Student: The target is an archaeal DUF6884 domain-containing protein: MITIKVALVTACGAKKENTPQPAGKLYKSSRIRHLYRRSKELGLPFYILSAKYGLVNADTVIEPYDKVMTPERAAELLPQVREVIKNFDLIIFYKGGARKEYRELIEKACKETGTRLISFGYGNMGDIRNLDKILEGALYGI

The starting nanobody, numbered sequentially, is: QVQLVESGGGLVQVGGSLRLSCVVSGSISGIVSMGWYRQAPGKRREMVADIILGGLKDYAGSVKGRFTISRDNAKKTSYLQMNNVKPEDTGVYYCRLFNSQTYWGQGTQVTVSS

Predicted starting complex, target first:
């Protein structure tokens, strides 16, 4: 049986807790916190695309930071992002709340590694609640 | 017991070069970042250069292009190569490591003379 390796990804948020937290809890973002909870319920690896840390596992304790995702920074991060996503067959990207630099970075990395990318979410919580259906639909179309 | 020991500080002329070393002793896992901070008189401690998960590097804007951070995993050593130094680079340089806890070295003085 061939197992399809899938990861959930979303962009970081601007507002952060003042102390080190797991990346999934560092950002004062209901989007990110809800995705983190859903990922654990589904056993789905979850990564946050961070302007400082690149593609970081949501469980990793990281420090708050102020770095901004610029085109220059996105270029600096690209090799690390490719190294993480090449371990997966499918990236499911929640794009709600993501500025274009984040979307373009993950799109470019997936294109360069040949990893399939499916984007969803337009900033409402309904898509997050239905993540299991989105995952099923994505896997069914493979 | 984790300890960080810096070396290589001293007096350097403007435009010159200096290499700082930081040796990690003890057993440590789960390193998220390891790098260098500095503190000039009357200023707060600031990040200079950092090596982050996956080998990513982050530099303060004031040193980008002039300083290079590197690591030798076999020697458990981090290096800060300081090139084309300027008077504003004067300060105490601290090695720092983060793995959910923060570890600091005791610092090494760098003084840039004109």
């Amino acid at each position: 049986m061939i197992t399809i390796k899938v990861a959930l990804v979303t962009a970081c948020g601007a507002k952060k807790e003042n102390t080190p937290q797991p990346a999934g809890k560092l950002y004062k973002s209901s989007r990110i916190r809800h995705l983190y909870r859903r990922s654990k319920e589904l056993g789905l690896p979850f990564y946050i695309l961070s302007a400082k840390y690149g593609l970081v596992n949501a469980d990793t304790v990281i420090e708050p930071y102020d770095k901004v995702m610029t085109p220059e920074r996105a270029a600096e991060l690209l090799p690390q992002v490719r190294e993480v996503i090449k371990n997966f067959d499918l990236i499911i990207f929640y794009k709600g709340g993501a500025r274009k630099e984040y979307r373009e970075l993950i799109e470019k990395a997936c294109k360069e590694t040949g990893t399939r990318l499916i984007s969803f979410g337009y900033g409402n919580m309904g898509d997050i609640r239905n993540l299991d259906k989105i995952l099923e639909g994505a896997l069914y179309g493979i | 017991q984790v300890q960080l020991v810096e070396s290589g500080g001293g007096l350097v002329q403007v435009g010159g070069s200096l290499r700082l070393s930081c040796v990690v002793s003890g057993s440590i896992s789960g390193i998220v970042s390891m790098g260098w901070y500095r503190q000039a008189p009357g200023k707060r401690r600031e990040m200079v250069a950092d090596i982050i998960l996956g080998g990513l590097k982050d530099y303060a804007g004031s040193v980008k292009g002039r300083f290079t951070i590197s690591r030798d995993n076999a020697k458990k050593t981090s290096y800060l190569q300081m090139n084309n130094v300027k008077p504003e680079d004067t300060g105490v340089y601290y090695c720092r490591l983060f793995n959910s806890q923060t570890y600091w070295g005791q610092g090494t003085q760098v003084t840039v003379s004109s």

Tutor: All structures and binding effects here are computed estimates that experiments would have to confirm.

Student: What does K57L do in the nanobody's CDR2?

Tutor: It is computed to be favorable and becomes the baseline. Lys57 and Leu57 both hydrogen-bond to the target's Arg73 through the backbone, so the contacts don't explain the gain. Removing a positive charge near that arginine may help.

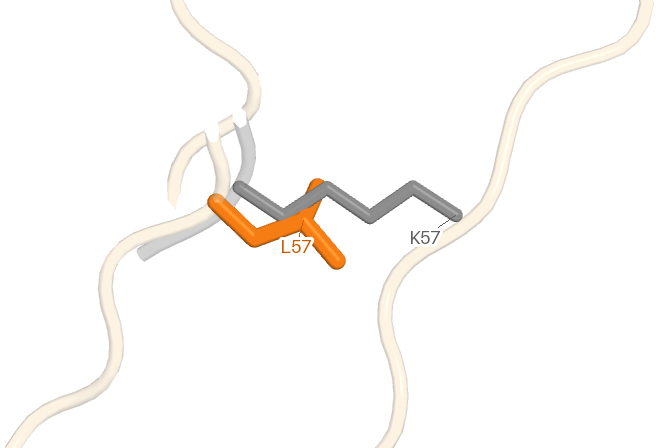
K57L is shown with no target residue close enough to draw; in close-ups, old side chains are gray, new ones orange and target residues blue. The close-ups each come from a single predicted structure, whose polar contacts are dashed; some don't hold up in repeat predictions, and the text doesn't count them.

Student: And Q101R, in CDR3?

Tutor: Predicted binding is essentially unchanged, so Gln101 stays. Neither side chain makes steady contact with the target, leaving the added charge without a partner.

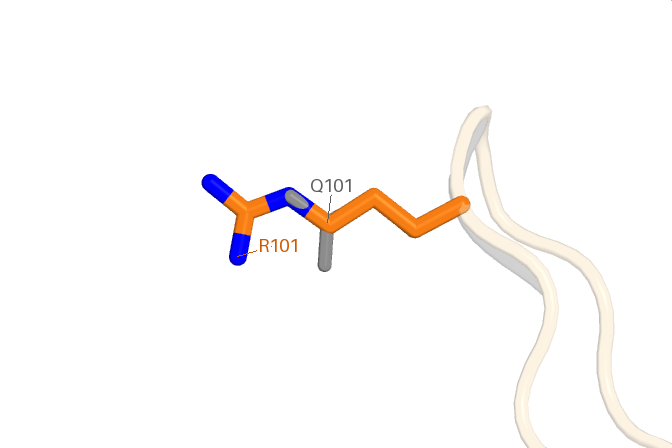
Q101R is shown, with no target residue near enough to draw.

Student: What about I28V, S33L and M34I together in CDR1?

Tutor: This variant is predicted to bind better, and all three mutations enter the baseline. Positions 28 and 34 have no lasting target contact before or after. Ser33 grazes the target's Glu63, while the larger Leu33 also brushes Lys52 and Tyr53. Extra nonpolar coverage or a better-settled loop could help, but no mutation can be credited alone.

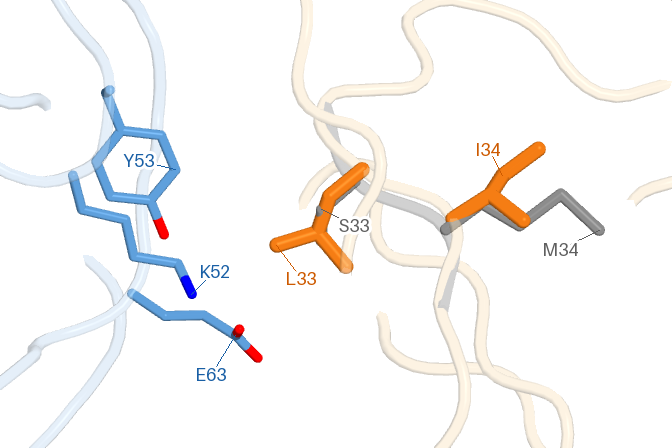
S33L and M34I are shown with target Lys52, Tyr53 and Glu63.

Student: How do G54P, R96Y and S100V fare?

Tutor: They are strongly disfavored by the calculation, which finds no reliable binding pose. In the baseline, CDR2's Gly54 lightly touches the target's Gln80, while in CDR3, Arg96 forms a salt bridge with Glu63 and Ser100 rests against Val61. Tyrosine cannot supply that charge and proline restricts the backbone, so either might contribute.

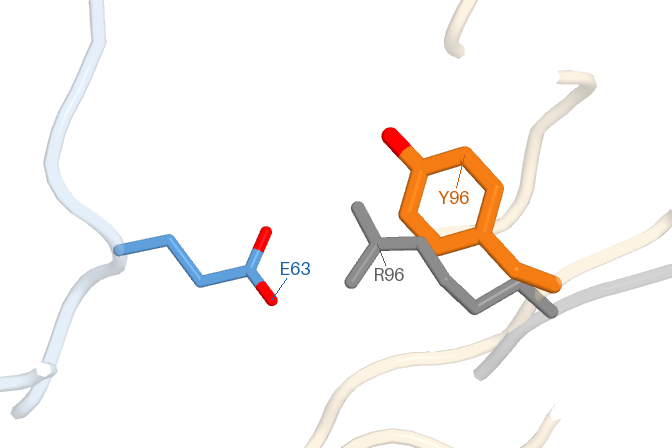
R96Y is shown with target Glu63.

Student: Suppose we combine D50L, D58Y and F98Y.

Tutor: Predicted binding is much weaker, and the pose is uncertain. CDR2's Asp50 and Asp58 both form salt bridges with the target's Lys52, and Asp58 also pairs with Lys67. Neutralizing both probably leaves those lysines poorly compensated. F98Y also adds a hydroxyl to a CDR3 ring that lies against the target's Pro20, Val61, Ile62 and Glu63.

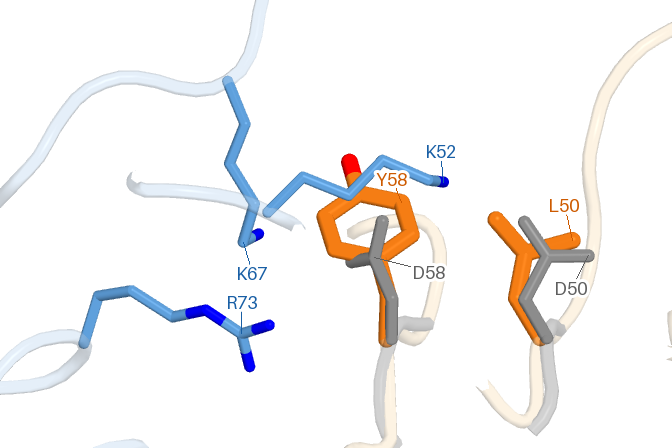
D58Y and D50L are laid onto the earlier design's pose, with target Lys52, Lys67 and Arg73.

Student: What happens with L56M and F98L?

Tutor: The pair is expected to reduce affinity sharply. Met56 keeps Leu56's contacts in CDR2, against the target's Tyr53, Leu77 and Gln80. Leu98, however, loses Phe98's contacts with Pro20 and Val61, and Ser100 also leaves Val61. The nanobody gains Leu33 packing against Tyr53 and a Tyr37 hydrogen bond to Glu63, but these apparently fall short. Losing the broad ring is a plausible cause, though not an isolated one.

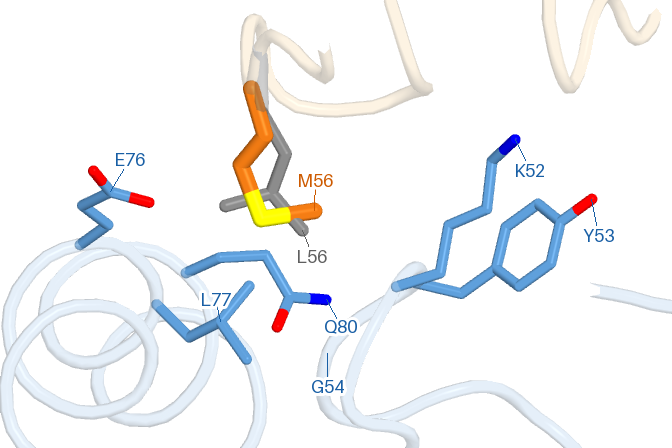
L56M is shown with target Lys52, Tyr53, Gly54, Glu76, Leu77 and Gln80.

Student: And I52E alone, in CDR2?

Tutor: It is computed to be highly unfavorable. Like Ile52, the glutamate sits against the target's Lys52 and Tyr53, and it even adds salt bridges to Lys52 and Arg73. Perhaps stripping water from a carboxylate, near the nanobody's own aspartates, costs more than those bridges return. This position seems to suit a hydrophobic side chain.

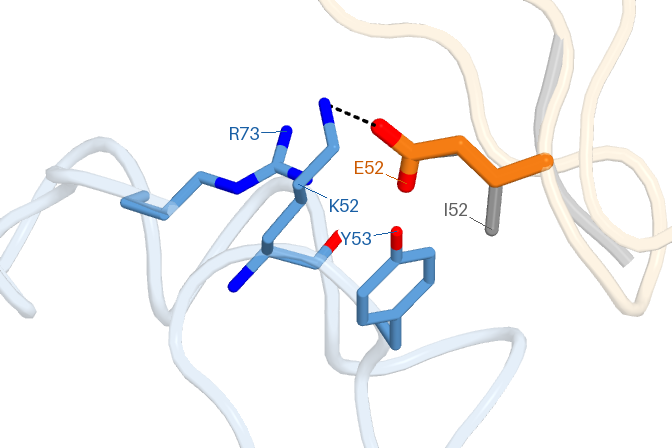
I52E is shown with target Lys52, Tyr53 and Arg73.

Student: What of D50N, G54Q and S100M?

Tutor: The variant is predicted to bind far worse and has no dependable pose. Asparagine keeps Asp50's shape but lacks the charge that pairs with the target's Lys52. That may matter, although the added bulk near the target's Gln80 and Val61 cannot be excluded.

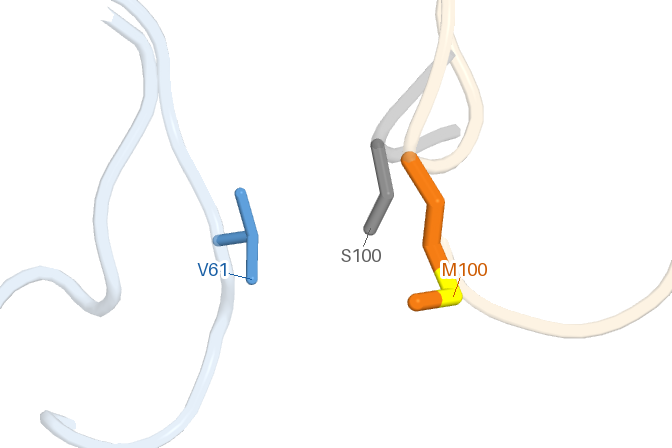
S100M is laid onto the earlier design's pose, with target Val61.

Student: How about V32I, L57V and R96F?

Tutor: Predicted binding is far weaker, with no convincing placement on the target. The mutations enlarge CDR1's Val32, which packs against the target's Tyr53, and add branching beside the backbone that bonds to Arg73. Phe96 also offers Glu63 neither a charge nor a hydrogen bond. Their effects can't be separated.

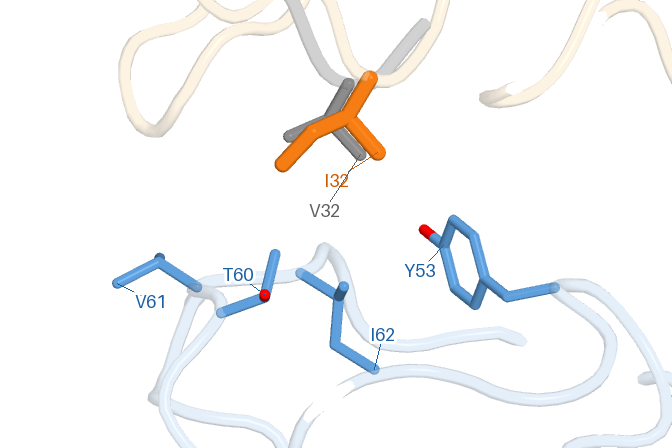
V32I is shown with target Tyr53, Thr60, Val61 and Ile62.

Student: What does L57P do?

Tutor: It is heavily disfavored by the calculation. The backbone hydrogen bond to the target's Arg73 gives way to a glancing contact, and neighboring Leu56 comes off the target's Tyr53. Proline has no amide hydrogen and limits backbone angles, so it probably distorts this stretch of CDR2.

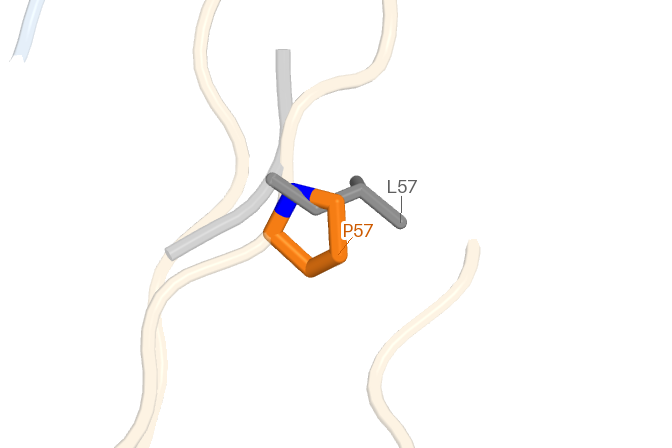
L57P is shown, with no target residue close enough to draw.

Student: And R96G with F98Y?

Tutor: Together they are expected to reduce affinity greatly, and no clear pose emerges. Glycine removes the side chain that pairs with the target's Glu63, while tyrosine brings a polar group to the largely nonpolar patch around Pro20, Val61 and Ile62. Either could undermine CDR3's hold.

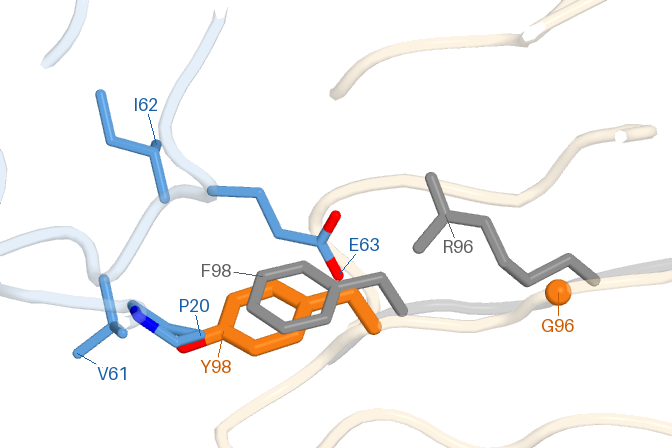
F98Y and R96G are shown with target Pro20, Val61, Ile62 and Glu63.

Student: What about G54R and L56Y?

Tutor: That combination is computed to be very unfavorable, without a trustworthy pose. Leu56 fits against the target's Tyr53, Leu77 and Gln80, with Gly54 close by. Two bulky replacements may crowd the helix carrying Leu77 and Gln80.

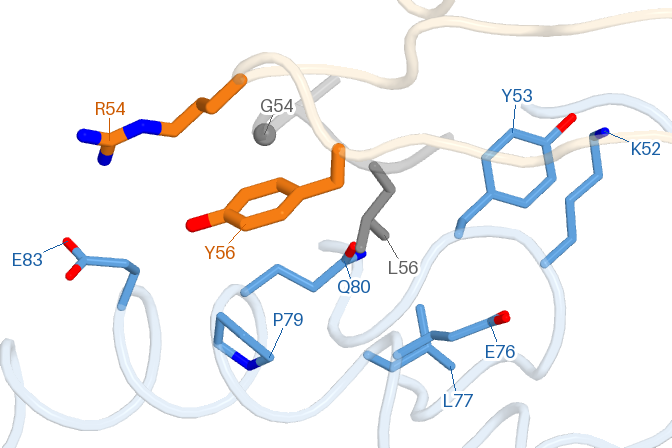
L56Y and G54R are shown with target Lys52, Tyr53, Glu76, Leu77, Pro79, Gln80 and Glu83.

Student: Does Q101R act differently on the present baseline?

Tutor: No, the calculation is again neutral. Position 101 still doesn't engage the target in any steady way, and glutamine remains.

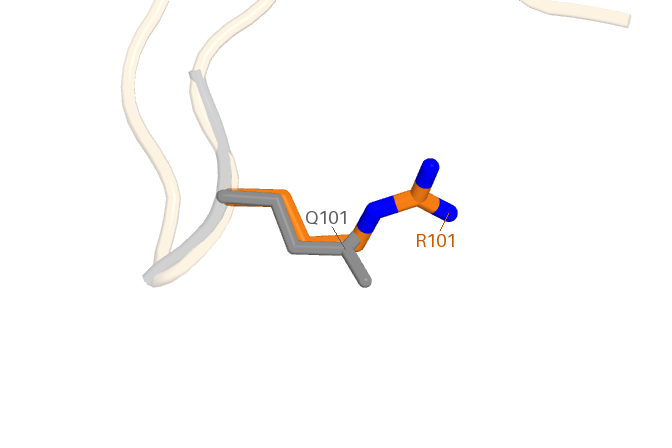
Q101R is shown, with no target residue within drawing distance.

Student: How do G54N, L57Q and S100R work together?

Tutor: The variant is predicted to bind about as well as the baseline, which stays. Asn54 hydrogen-bonds to the backbone of the target's Tyr53 and packs against Gln80. Gln57 preserves the backbone bond to Arg73, and Arg100 keeps the Val61 contact. Gains and losses may cancel, but glycine is apparently not essential at 54.

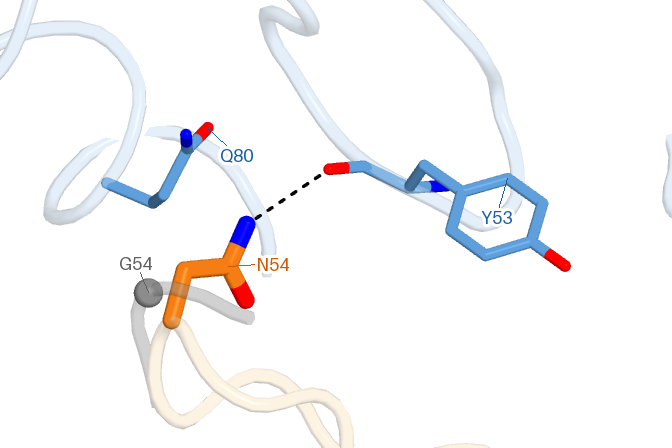
G54N is shown with target Tyr53 and Gln80.

Student: What follows from D50Q and F98W?

Tutor: Predicted binding is much weaker. Gln50 reaches the target's Lys52 with a hydrogen bond in place of the salt bridge. Trp98 meets the same residues as Phe98, while the nanobody's Leu33 settles against Glu63 and Ser100 loses Val61. The missing charge fits the other Asp50 replacements, but the larger ring could also be responsible.

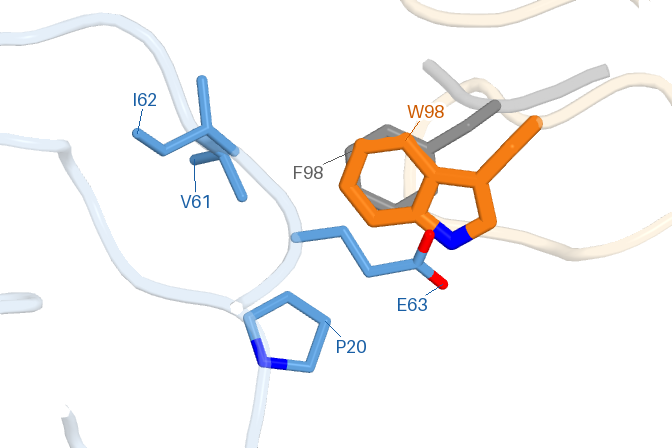
F98W is shown with target Pro20, Val61, Ile62 and Glu63.

Student: And G54Y, F98Y and S100R?

Tutor: They are strongly disfavored, and the calculation cannot place the nanobody reliably. Arg100 was tolerated earlier, which points toward the tyrosines. Tyr54 may crowd the target's Gln80, and Tyr98 may fit poorly around Pro20 and Val61. Every variant with Tyr98 so far fares badly, though always alongside other mutations.

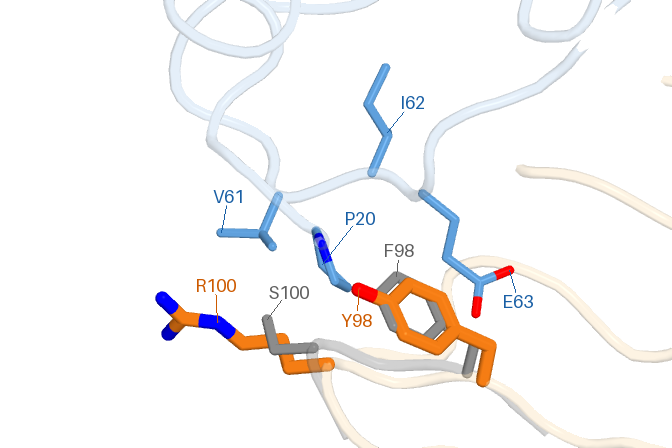
F98Y and S100R are shown with target Pro20, Val61, Ile62 and Glu63.

Student: What does S100V do by itself?

Tutor: It leaves expected affinity about the same, so Ser100 stays. Both residues rest against the target's Val61. This suggests that the earlier loss with G54P, R96Y and S100V came mainly from the other mutations.

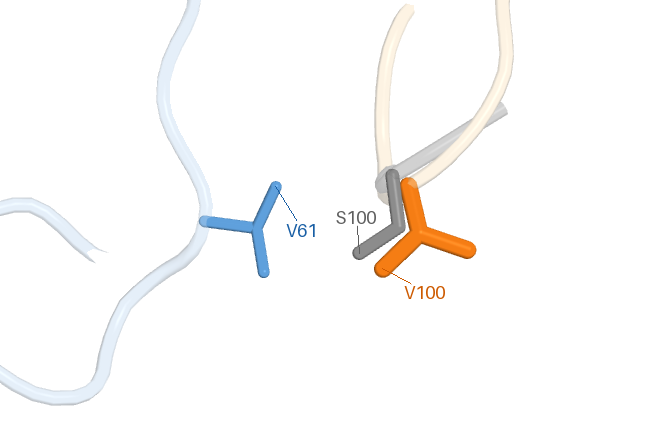
S100V is shown with target Val61.

Student: What about L56I with R96H?

Tutor: The pair is expected to enhance affinity and becomes the baseline. Ile56 retains the contacts with the target's Tyr53, Leu77 and Gln80, and His96 replaces the Glu63 salt bridge with a hydrogen bond. The nanobody's Leu33 now packs against Tyr53, while Ser100 leaves Val61. Neither mutation is isolated, but the salt bridge appears dispensable here. Tyrosine can hydrogen-bond too, so histidine's smaller size may matter.

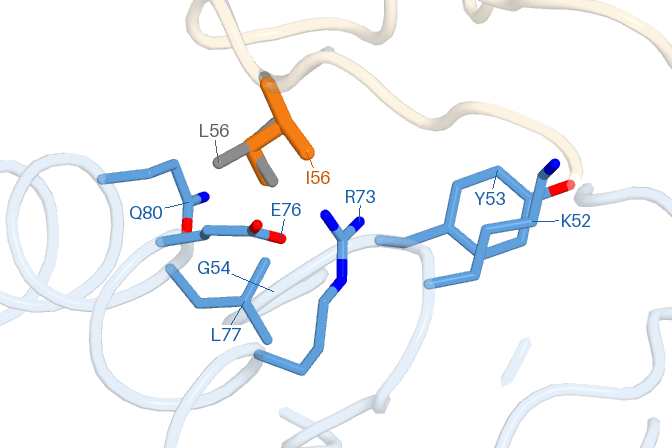
L56I is shown with target Lys52, Tyr53, Gly54, Arg73, Glu76, Leu77 and Gln80.

Student: Which design is best overall?

Tutor: The one carrying I28V, S33L, M34I, L56I, K57L and R96H. It is predicted to bind far better than the start, with a confidently modelled interface: QVQLVESGGGLVQVGGSLRLSCVVSGSVSGIVLIGWYRQAPGKRREMVADIILGGILDYAGSVKGRFTISRDNAKKTSYLQMNNVKPEDTGVYYCHLFNSQTYWGQGTQVTVSS

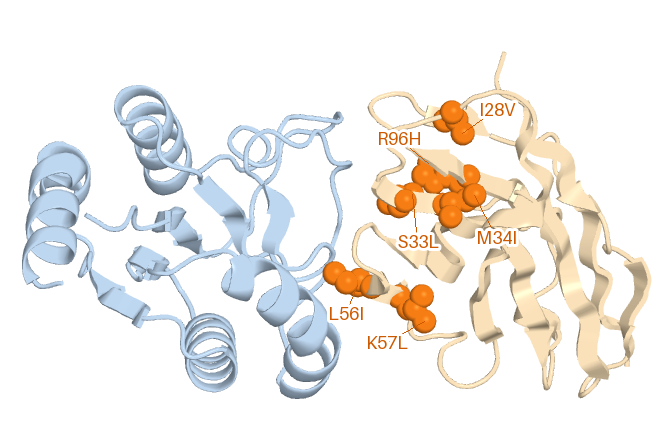
The whole final complex is shown with the target pale blue, the nanobody pale orange and side chains that differ from the start as orange spheres.

Student: So what does this target want from a binder?

Tutor: The predictions favor aliphatic side chains around the target's Tyr53, supplied by Val32, Leu33, Ile52 and Ile56, with Ile56 also covering Leu77 and Gln80. They favor acids at nanobody positions 50 and 58, facing the target's Lys52 and Lys67. The framework's Lys64 pairs with the target's Glu72 and Glu76, though it is never varied. Position 57 does well with leucine and a backbone able to bond to Arg73.

In CDR3, the calculations prefer Phe98 against the target's Pro20, Val61, Ile62 and Glu63, and histidine or arginine at 96 as Glu63's partner. Positions 100 and 101 tolerate some change without predicted gain.

They argue against glutamate at nanobody position 52 and proline at 57. Less certainly, since the evidence comes from combined mutations, they discourage neutralizing the aspartates, replacing Phe98, putting glycine, phenylalanine or tyrosine at 96, and placing proline or bulky residues at 54.